The site on this target, a eukaryotic ribosomal protein/NADH dehydrogenase domain-containing protein, posed a problem of mixed chemistry. Its helices and strands placed nonpolar side chains among arginines, lysines and glutamates, so an antibody had to cover greasy surface without burying charges unpaired.

Target sequence: MAWTGTLSRSVKEIRFLFCQSSPASFAAREFVKKNYAEIKSRNPSVPFLVRECSGVQPQLWARYEMGVERCVNLDGLTEAQIDRKLQELAKIGESAKAK

Starting antibody Fv: VH: QVQLVQSGAEVKKPGSSVKVSCKASGGNFRNWGIGWVRQAPGQGLEWVGSVLVDFGTPNYARKFQGRVTITADKSSNIAYMELTSLRFEDTAVYYCARPWGDDGSGGQSTISDPMDVWGQGTTVTVSS VL: QSALTQPPSASGSPGQSVTISCTGTYNDDDYEDFVSWYQQHAGKVPKLMIFEVNRRPSGVPDRFSGSKSGNTASLTVSGLQAEDEADYYCSSETDSVGVYVFGGGTKLTVL

Folding the sequences together gives this model.
């Protein structure tokens, strides 16, 4: 996944928020389980936080420059769609930089 | 159901400026961007630029660099495109459009998606 | 890459398939290179038909399909119908992230 190398230049922090047991968070749990190590190894300076909260709908947060944040609701998404949402959050950060 | 409603037709003289507005109703721009596309009579679609609403960062086609300013006001859900130093060749219908998938539900769309909701268009006529 | 090339016209008879090409799309080494297709009937606003190379928005018939090979994207309209007569535009991001371009457009005529 060539795009995962862009996180260090595009975001300040990535956060996943999900329920450890609910079916609604299954895809988010599986995405993190399968991809965390690779993404973190390619972007060691970017915090990649995982928060479990009972009853929460699955969410993906990105923090950018100047405290700007974006949230993507992951409910109903597949792992492939979650990958695409994370790619989009990286592209947002790069698009927001001066050209 | 999101709609984009644009300001009315404008007739301008060469060398002047025009500012077109685009208001979201039934939704807002907040999570993504607003893009601007024009179409001269009998011609194809031409991308002008966009703004990332949360950041305020514009992106412009090279052709319009220095003449176009695209802004958005998050509190009013209105985006603007201003084009200066107008020429006859700037006569066109100007559309605003929202990228696919920001429907307010937590979205299935991506930021890189093209425009899925279009305004009705604003005719700008540059004539002396 | 800032230019997308489409044939100026294409035609087919009802029931046939027509393919419209869009050349000059680039694959950014860092990001996926996505292509979109828009349909525009005379006097109407454009309508999104295909995004992310080959995905259809809700309400777009499955006889519209997209593909990409190398730097060329294709829109295929199968089972051609009279209402498919319109202008078709491809669009993609340029080598500058957040900056987009349209192809020159293809007028599809149903014979």
């Amino acid at each position: 996944m060539a795009w995962t190398g862009t996180l260090s230049r595009s975001v300040k922090e990535i956060r996943f928020l999900f329920c450890q047991s609910s079916p609604a968070s299954f895809a988010a749990r599986e995405f993190v389980k399968k991809n965390y190590a690779e993404i973190k190894s390619r972007n060691p300076s970017v915090p990649f936080l995982v928060r479990e909260c009972s009853g929460v709908q699955p969410q993906l947060w990105a923090r950018y420059e100047m405290g700007v944040e974006r949230c993507v609701n992951l409910d109903g998404l597949t792992e492939a769609q979650i990958d695409r949402k994370l790619q989009e959050l990286a592209k947002i950060g790069e698009s927001a930089k001066a050209k | 159901q999101v709609q984009l409603v644009q300001s009315g037709a404008e007739v301008k003289k060469p060398g002047s400026s025009v500012k077109v507005s685009c208001k979201a109703s039934g939704g807002n721009f907040r999570n993504w961007g607003i893009g601007w596309v024009r179409q001269a009579p009998g011609q194809g679609l031409e991308w002008v630029g966009s703004v990332l609403v949360d950041f305020g960062t514009p992106n412009y086609a090279r052709k319009f660099q220095g003449r176009v300013t695209i802004t958005a006001d998050k509190s009013s859900n209105i985006a603007y495109m201003e084009l200066t130093s107008l020429r006859f060749e700037d006569t066109a219908v100007y559309y605003c459009a929202r990228p696919w998938g920001d429907d307010g539900s937590g979205g299935q769309s991506t930021i890189s998606d093209p425009m899925d909701v279009w305004g009705q268009g604003t005719t700008v006529t540059v004539s002396s | 890459q800032s230019a997308l090339t489409q044939p100026p016209s294409a035609s087919g008879s009802p029931g046939q398939s027509v393919t419209i090409s869009c050349t000059g799309t680039y694959n950014d080494d860092d990001y996926e290179d996505f292509v979109s297709w828009y349909q525009q009937h005379a006097g109407k606003v454009p309508k999104l038909m295909i995004f992310e190379v080959n995905r259809r928005p809700s309400g777009v018939p499955d006889r519209f399909s997209g593909s990409k090979s190398g730097n060329t994207a294709s829109l295929t309209v199968s089972g051609l119908q009279a209402e498919d007569e319109a202008d078709y535009y491809c669009s993609s991001e340029t080598d500058s992230v957040g900056v987009y371009v349209f192809g020159g457009g293809t007028k599809l005529t149903v014979l």

All structures were computed, and every verdict on binding was a prediction drawn from a modelled interface, not a measurement. Numbering runs sequentially along each chain, and contact partners given without a heavy-chain or light-chain label belong to the target.

At the start, heavy-chain CDR-H2 lay against target Y64, V68, I92, S95 and A96, while CDR-H3 met the helix around K85 and E88. The light chain reached that same helix, from R84 to S95, as well as W3, T6 and R9 near the target's N terminus.

## Step 1: Three loops

Heavy-chain L52V and Q108F with light-chain V97Y were predicted to be strongly deleterious. The leucine had rested on S95 and A96, the glutamine had made a backbone hydrogen bond to K85, and the valine had covered E94 and S95. The variant could not be placed reliably, so its new contacts were unknown, and the starting design remained the incumbent.

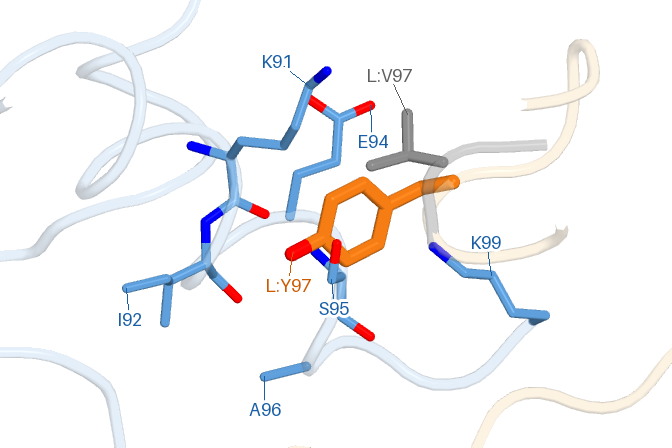
Light-chain V97Y laid onto the earlier pose, with the old side chain gray, the new one orange, and target residues including E94, S95 and K99 blue. Throughout, dashed lines are the polar contacts of just the one model drawn; some don't hold up in repeat predictions, and the text doesn't count them.

## Step 2: Methionine and threonine

With heavy-chain L52M and light-chain V97T, predicted binding was much weaker. Both original side chains had offered nonpolar surface around S95. A more flexible methionine or a more polar threonine may have fitted less well, though no dependable pose emerged to show it.

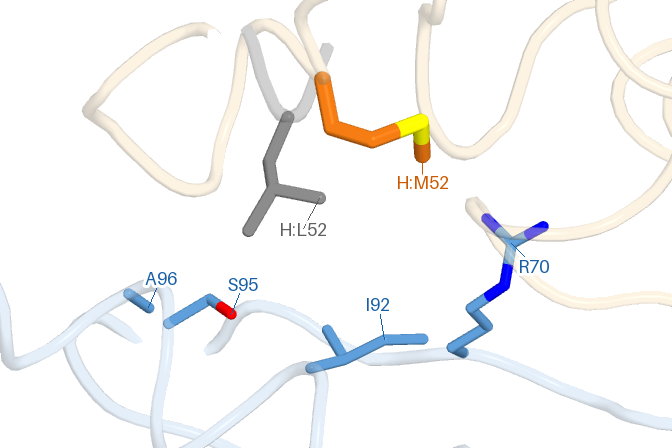
Heavy-chain L52M beside target I92, S95 and A96.

## Step 3: The rim

Heavy-chain S109G plus light-chain D29N came out behind in the prediction. The serine had only grazed K85, and the aspartate A2. Such slight contacts did not explain the loss, and the variant's placement was uncertain.

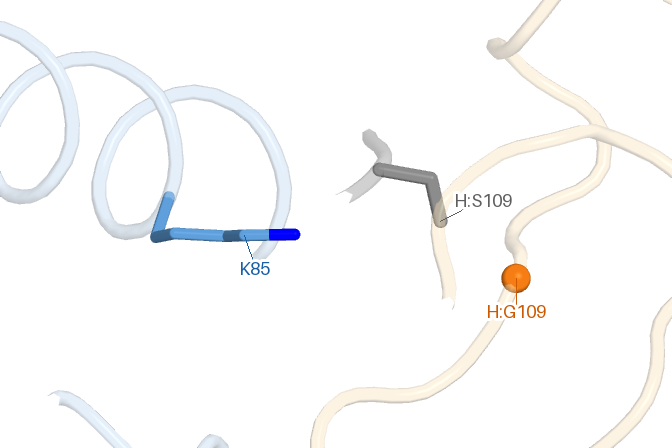
Heavy-chain S109G on the earlier pose, with target K85.

## Step 4: Two small residues

After heavy-chain S105A and light-chain G98K, the modelled interface deteriorated. The originals had just brushed N73 and S95, respectively. A lysine may have been hard to accommodate where glycine had sat, but there was no trustworthy pose to check.

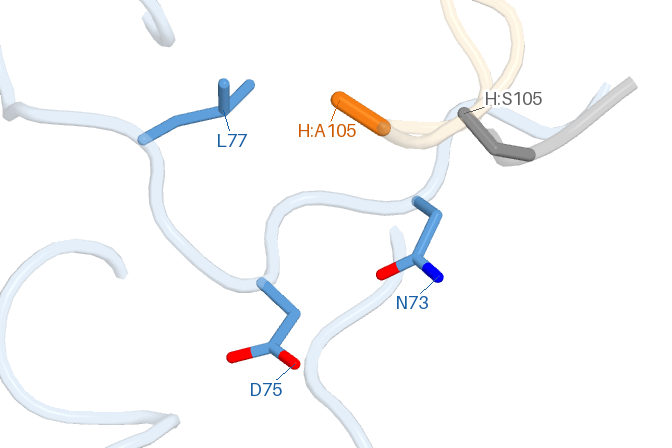
Heavy-chain S105A on the earlier pose, with target N73, D75 and L77.

## Step 5: Aromatics and an acid

Heavy-chain F55Y, G106W and Q108D were predicted to diminish binding. The phenylalanine had nestled among Y64, V68, I92 and A96, a largely nonpolar patch where an added hydroxyl might lack a partner. The other substitutions put bulk near V72 and N73, and charge at a residue hydrogen-bonded to K85. The new arrangement was unresolved.

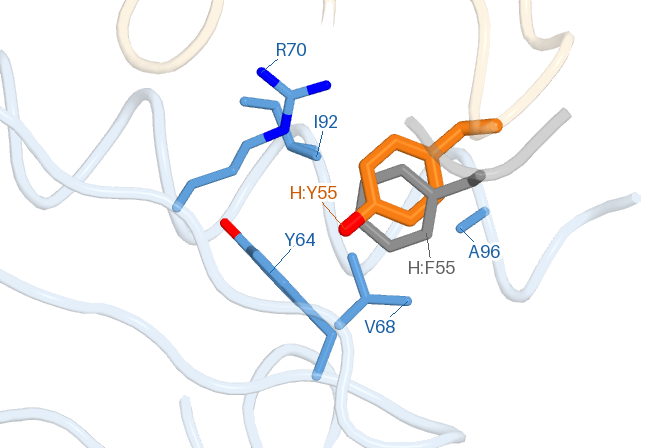
Heavy-chain F55Y among target Y64, V68, I92 and A96.

## Step 6: Across the heavy-chain loops

Heavy-chain N31V, F55Y and G107D came out far behind in the prediction. The asparagine had made a backbone hydrogen bond to R70, and the glycine had skimmed K85. No reliable pose formed. Since the tyrosine was shared with step 5, the deeper loss probably reflected its different companions.

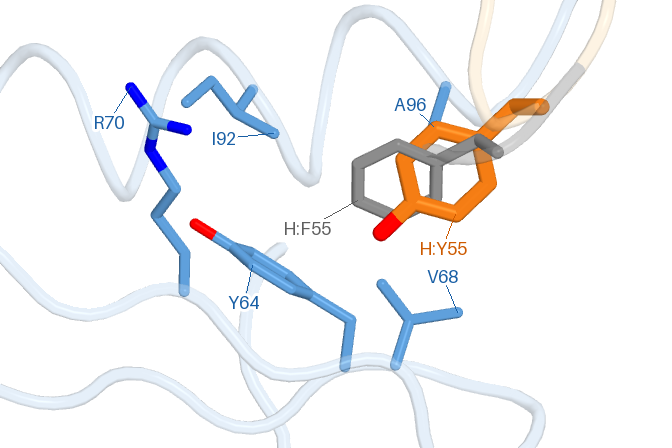
Heavy-chain F55Y with target Y64, V68, R70 and I92.

## Step 7: Both sides of the site

Combining heavy-chain L52V with light-chain F34Y and G98D made predicted binding far weaker. The phenylalanine had leaned on R84, while the other two positions lay near S95. Valine may have fallen short of the leucine's contacts, but the unsettled complex allowed no assignment of blame.

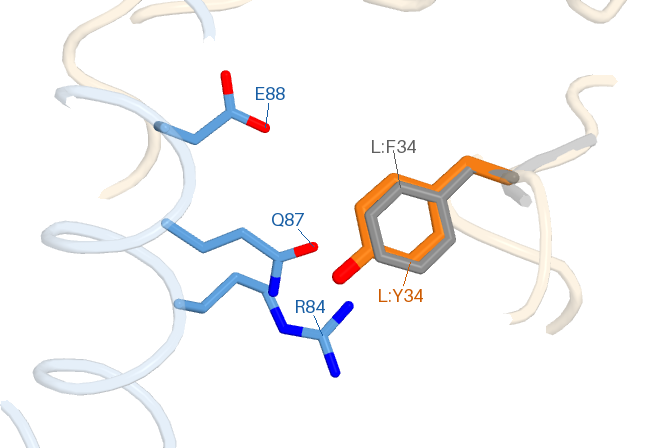
Light-chain F34Y on the earlier pose, with target R84, Q87 and E88.

## Step 8: Around the helix end

Heavy-chain L52I and T57S with light-chain G98D were predicted to be highly deleterious. The threonine had touched A96 and hydrogen-bonded to its backbone, alongside the leucine. Moving one methyl and removing another may have spoiled a close fit, although the aspartate could equally have been responsible. No credible pose distinguished these possibilities.

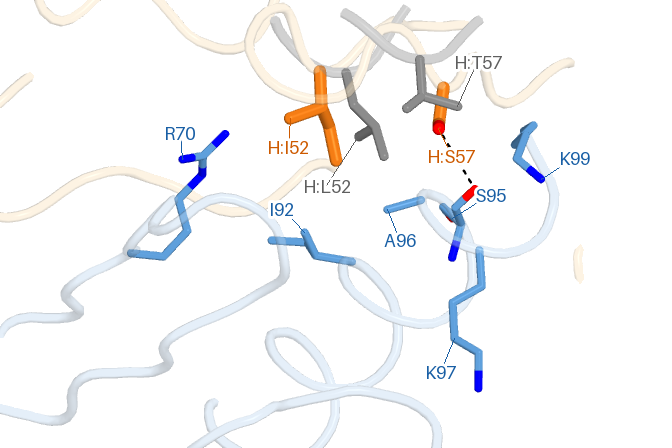
Heavy-chain T57S and L52I near target I92, S95 and A96.

## Step 9: Serine and histidine

Heavy-chain P99S with light-chain V97H was predicted to boost binding, and both entered the incumbent. The histidine kept the valine's contact with E94 and its backbone hydrogen bond to K99, but no longer covered S95. A polar ring plausibly suited these charged surroundings.

Heavy-chain position 99 had no steady target contact before or after, yet neighbouring heavy-chain W100 now reached I92, suggesting that the loop had adjusted. Light-chain Y31 gained contact with W3, and light-chain F34 took over from light-chain E93 in packing against K91. Neither substitution could be credited alone.

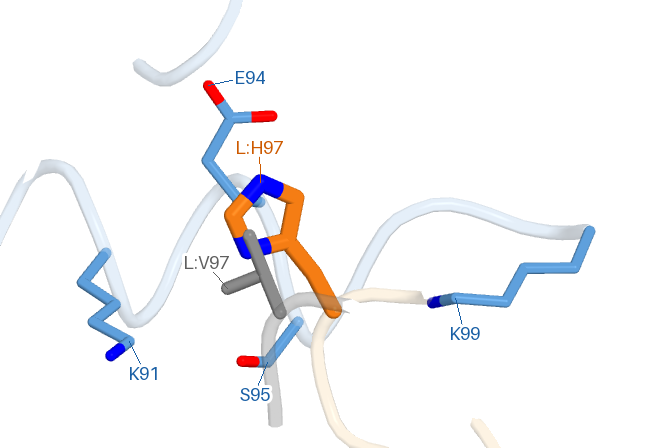
Light-chain V97H beside target E94, S95 and K99.

## Step 10: CDR-H2 and CDR-L1

The substitutions heavy-chain L52G and N59D and light-chain Y31Q made the modelled interface deteriorate sharply. In the incumbent, the tyrosine touched W3, T6, Q87, A90, K91 and E94, hydrogen-bonding to T6 and E94, while the asparagine bonded to K99 and the S95 backbone. Losing both the ring and the leucine side chain probably removed too much packing, and no convincing pose remained.

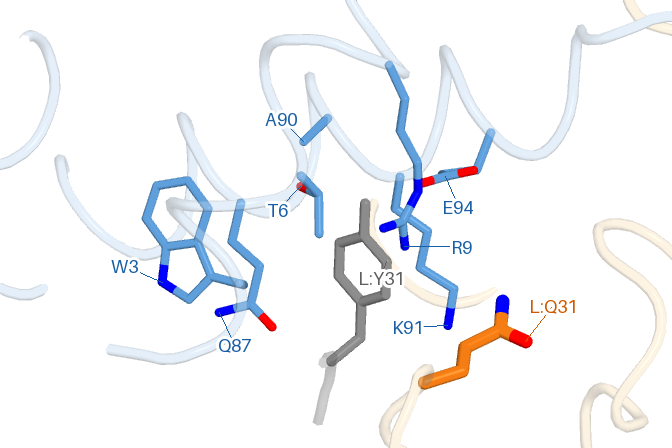
Light-chain Y31Q on the earlier pose, with target W3, T6, K91 and E94.

## Step 11: Two lysines

Heavy-chain W100K with light-chain Y31K and E93D came out far behind in the prediction. Neither lysine held a steady target contact, whereas the tryptophan had covered I92 and the tyrosine had spanned two helices. Flexible cations were apparently poor replacements for rings.

The pose shifted. The shortened acid exchanged a salt bridge with K91 for one with R84 and approached the like-charged E88. Heavy-chain L52 slid from S95 and A96 to I92, heavy-chain T57 lost its bond to A96, and heavy-chain Q108 and S109 met R70.

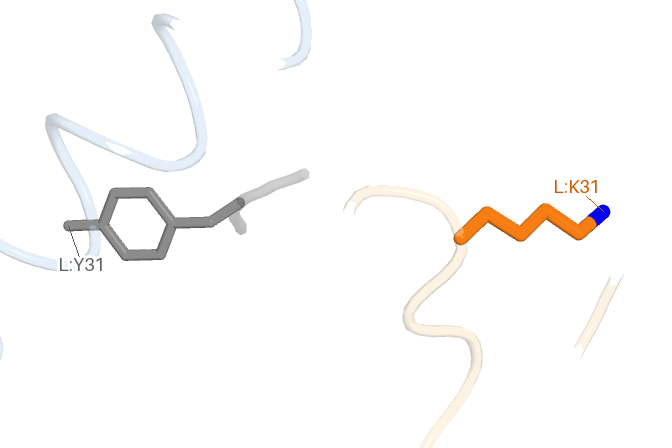
Light-chain Y31K, with the old binder laid onto the new pose and no target residue near enough to draw.

## Step 12: Adjacent CDR-H2 positions

Heavy-chain D54Y and F55H were predicted to diminish binding greatly. The aspartate had lain against V68, beside the phenylalanine's nonpolar patch. Histidine was probably too polar for that patch, and tyrosine may have crowded its edge, but the variant's position was undetermined.

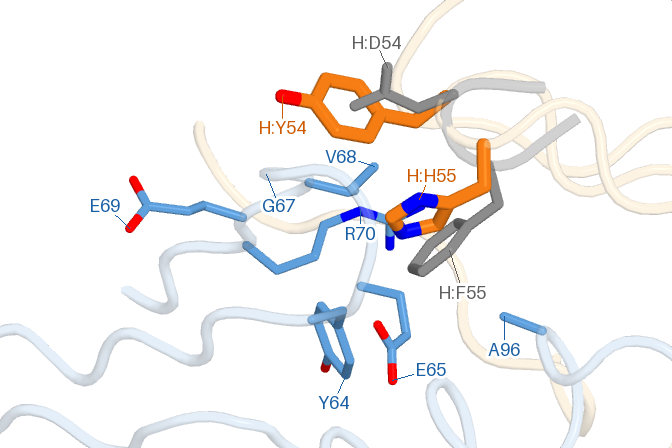
Heavy-chain F55H and D54Y on the earlier pose, with target Y64, V68, R70 and A96.

## Step 13: Light-chain charges

With light-chain D30K, Y31L and E93M, predicted binding was much weaker. The two acids had formed salt bridges with R9 and K91, respectively. Neither replacement could do so, nor could leucine supply the tyrosine's hydroxyl. These were plausible costs, although no firm pose confirmed them.

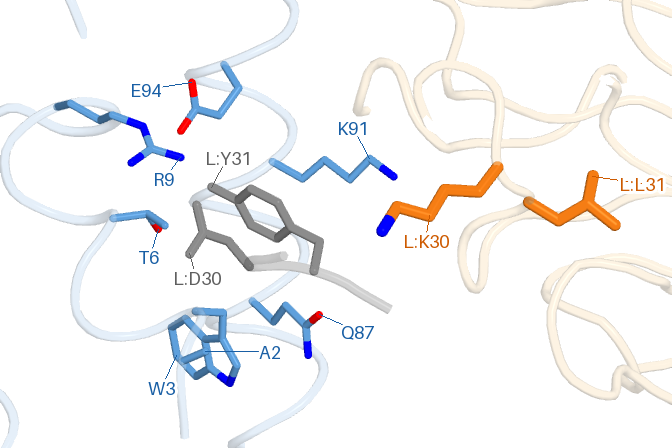
Light-chain Y31L and D30K on the earlier pose, with target W3, T6, R9 and E94.

## Step 14: Two aromatic positions

Heavy-chain F55I plus light-chain Y31H was predicted to be severely deleterious, and the complex was poorly defined. Isoleucine preserved hydrophobicity at the position facing V68 and I92, and histidine preserved a ring at the one between T6 and E94. Size and shape therefore seemed to matter at one or both.

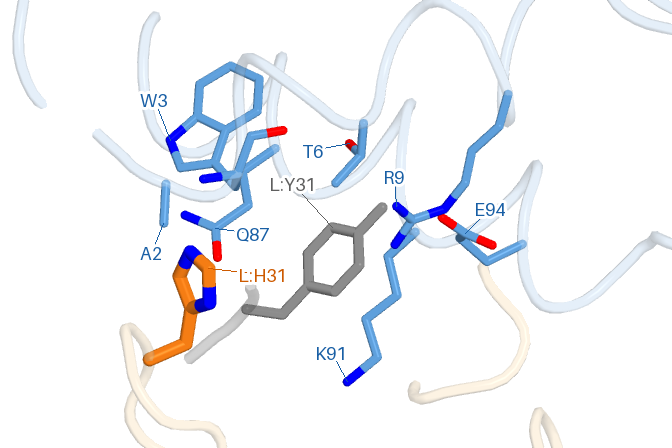
Light-chain Y31H on the earlier pose, with target W3, T6, K91 and E94.

## Step 15: Smaller side chains

Heavy-chain F55Q and I111V with light-chain Y31V left predicted binding far weaker. The isoleucine had pressed against E88, and trimming it accompanied the removal of two extensively engaged rings. Lost packing was the likely cause, though the new contacts could not be established.

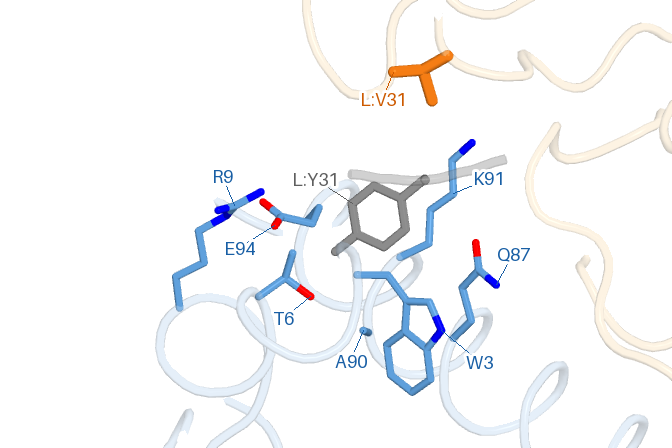
Light-chain Y31V on the earlier pose, with target W3, T6, A90 and E94.

## Step 16: Two aspartates and an alanine

Heavy-chain P58A and T110D with light-chain S96D came out ahead in the prediction, and all three were carried forward. The light-chain serine had only skirted K99, whereas the aspartate formed a salt bridge with it, a natural match for that lysine. Heavy-chain position 110 went from glancing contacts with K85, E88 and I92 to one with C71, and heavy-chain position 58 had no steady contact in either form.

Elsewhere, heavy-chain I111 reached V72, light-chain F34 reached Q87, and light-chain E32 gained a backbone hydrogen bond to K91, while light-chain E52 lost its salt bridge with R84. The K99 pairing was an attractive explanation, but was never tested alone.

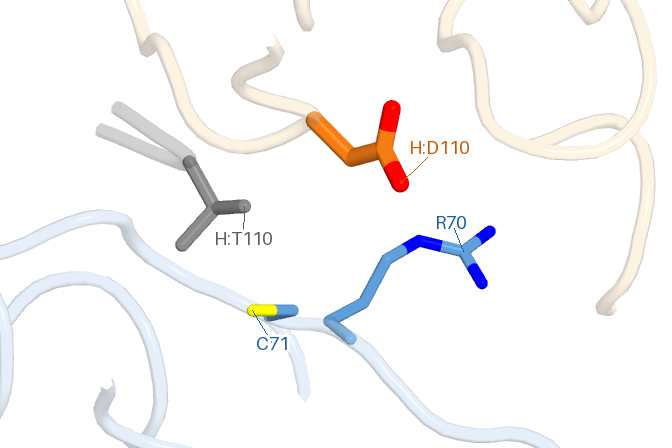
Heavy-chain T110D near target R70 and C71, with the old binder laid onto the new pose.

## Step 17: Redistributing acids

After heavy-chain F55D and N59E and light-chain D30N, the modelled interface deteriorated badly, leaving no dependable pose. A carboxylate would be costly to bury in the phenylalanine's nonpolar patch. Glutamate also lacked the donor that asparagine could offer the S95 backbone, and neutralizing the light-chain aspartate removed the charge paired with R9.

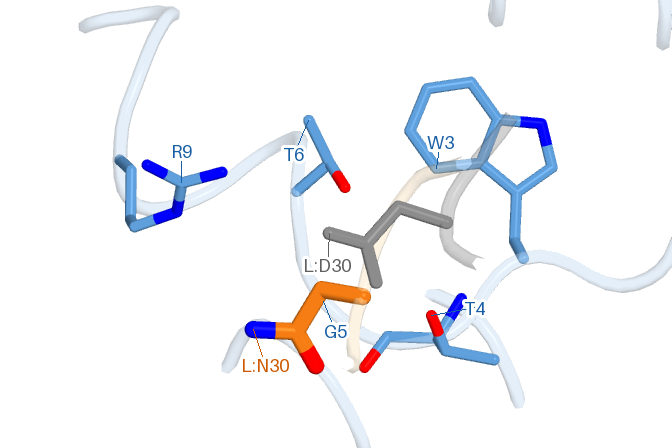
Light-chain D30N beside target W3, T6 and R9.

## Step 18: Within CDR-H3

Heavy-chain G101P, G104I and P114A were predicted to be beneficial and joined the incumbent. None of these positions steadily touched the target before or after, so direct contacts did not explain the gain. Heavy-chain W100, however, added packing against E88 and K91, while light-chain R55 lost contact with Q81. Replacing two glycines and relocating a proline may have reshaped the loop to present the tryptophan better.

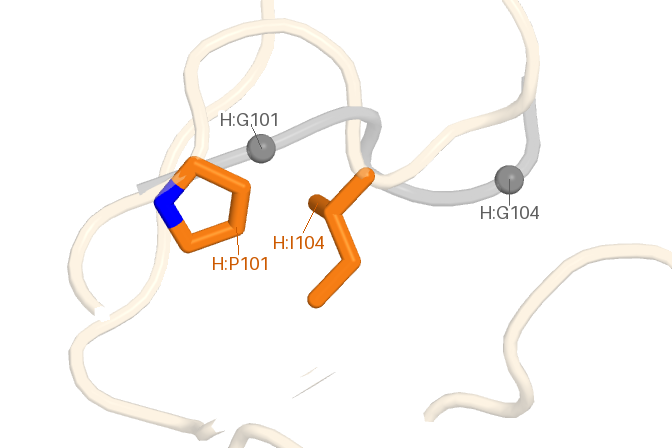
Heavy-chain G101P and G104I, with no target residue near enough to draw.

## What the predictions favored

The step 18 design was the best overall, with predicted binding far stronger than at the start and a confidently modelled interface. It carried heavy-chain P58A, P99S, G101P, G104I, T110D and P114A, and light-chain S96D and V97H.

Final sequence: VH: QVQLVQSGAEVKKPGSSVKVSCKASGGNFRNWGIGWVRQAPGQGLEWVGSVLVDFGTANYARKFQGRVTITADKSSNIAYMELTSLRFEDTAVYYCARSWPDDISGGQSDISDAMDVWGQGTTVTVSS VL: QSALTQPPSASGSPGQSVTISCTGTYNDDDYEDFVSWYQQHAGKVPKLMIFEVNRRPSGVPDRFSGSKSGNTASLTVSGLQAEDEADYYCSSETDDHGVYVFGGGTKLTVL

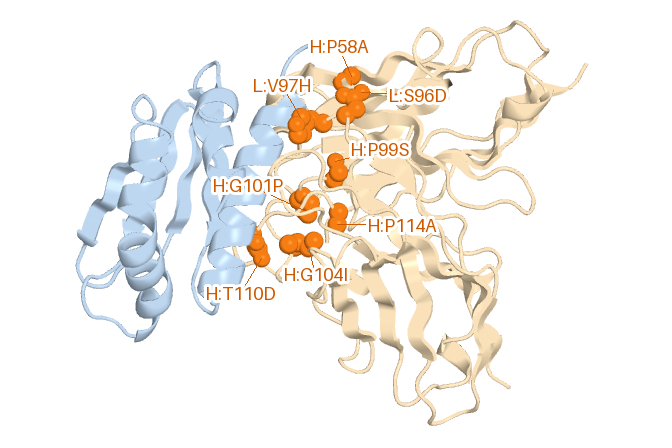
The whole final complex, with the target pale blue, the binder pale orange, and side chains that differ from the start as orange spheres.

The predictions favored aromatic anchors: heavy-chain F55 on the Y64, V68, I92 and A96 patch, light-chain Y31 hydrogen-bonded between T6 and E94, and heavy-chain W100 and light-chain F34 along the helix bearing E88 and K91. Heavy-chain L52 and T57 fitted around A96, and heavy-chain I111 covered V72, E88 and L89.

Around these, the favored design set acids against basic target residues. Heavy-chain D54 paired with R70, light-chain E32 with R84, light-chain D96 with K99, and both heavy-chain D110 and light-chain E52 ended up paired with K85. Positions without direct contacts also seemed worth varying, since each gain included the replacement of such a proline.

The predictions argued against polar groups at heavy-chain F55, lysines in place of the anchoring rings, and even conservative changes to heavy-chain L52, heavy-chain F55 or light-chain Y31. Every variant altering one of those three fell behind, although always alongside other substitutions. The favored course was to preserve their shapes and adjust the surrounding loops and charges.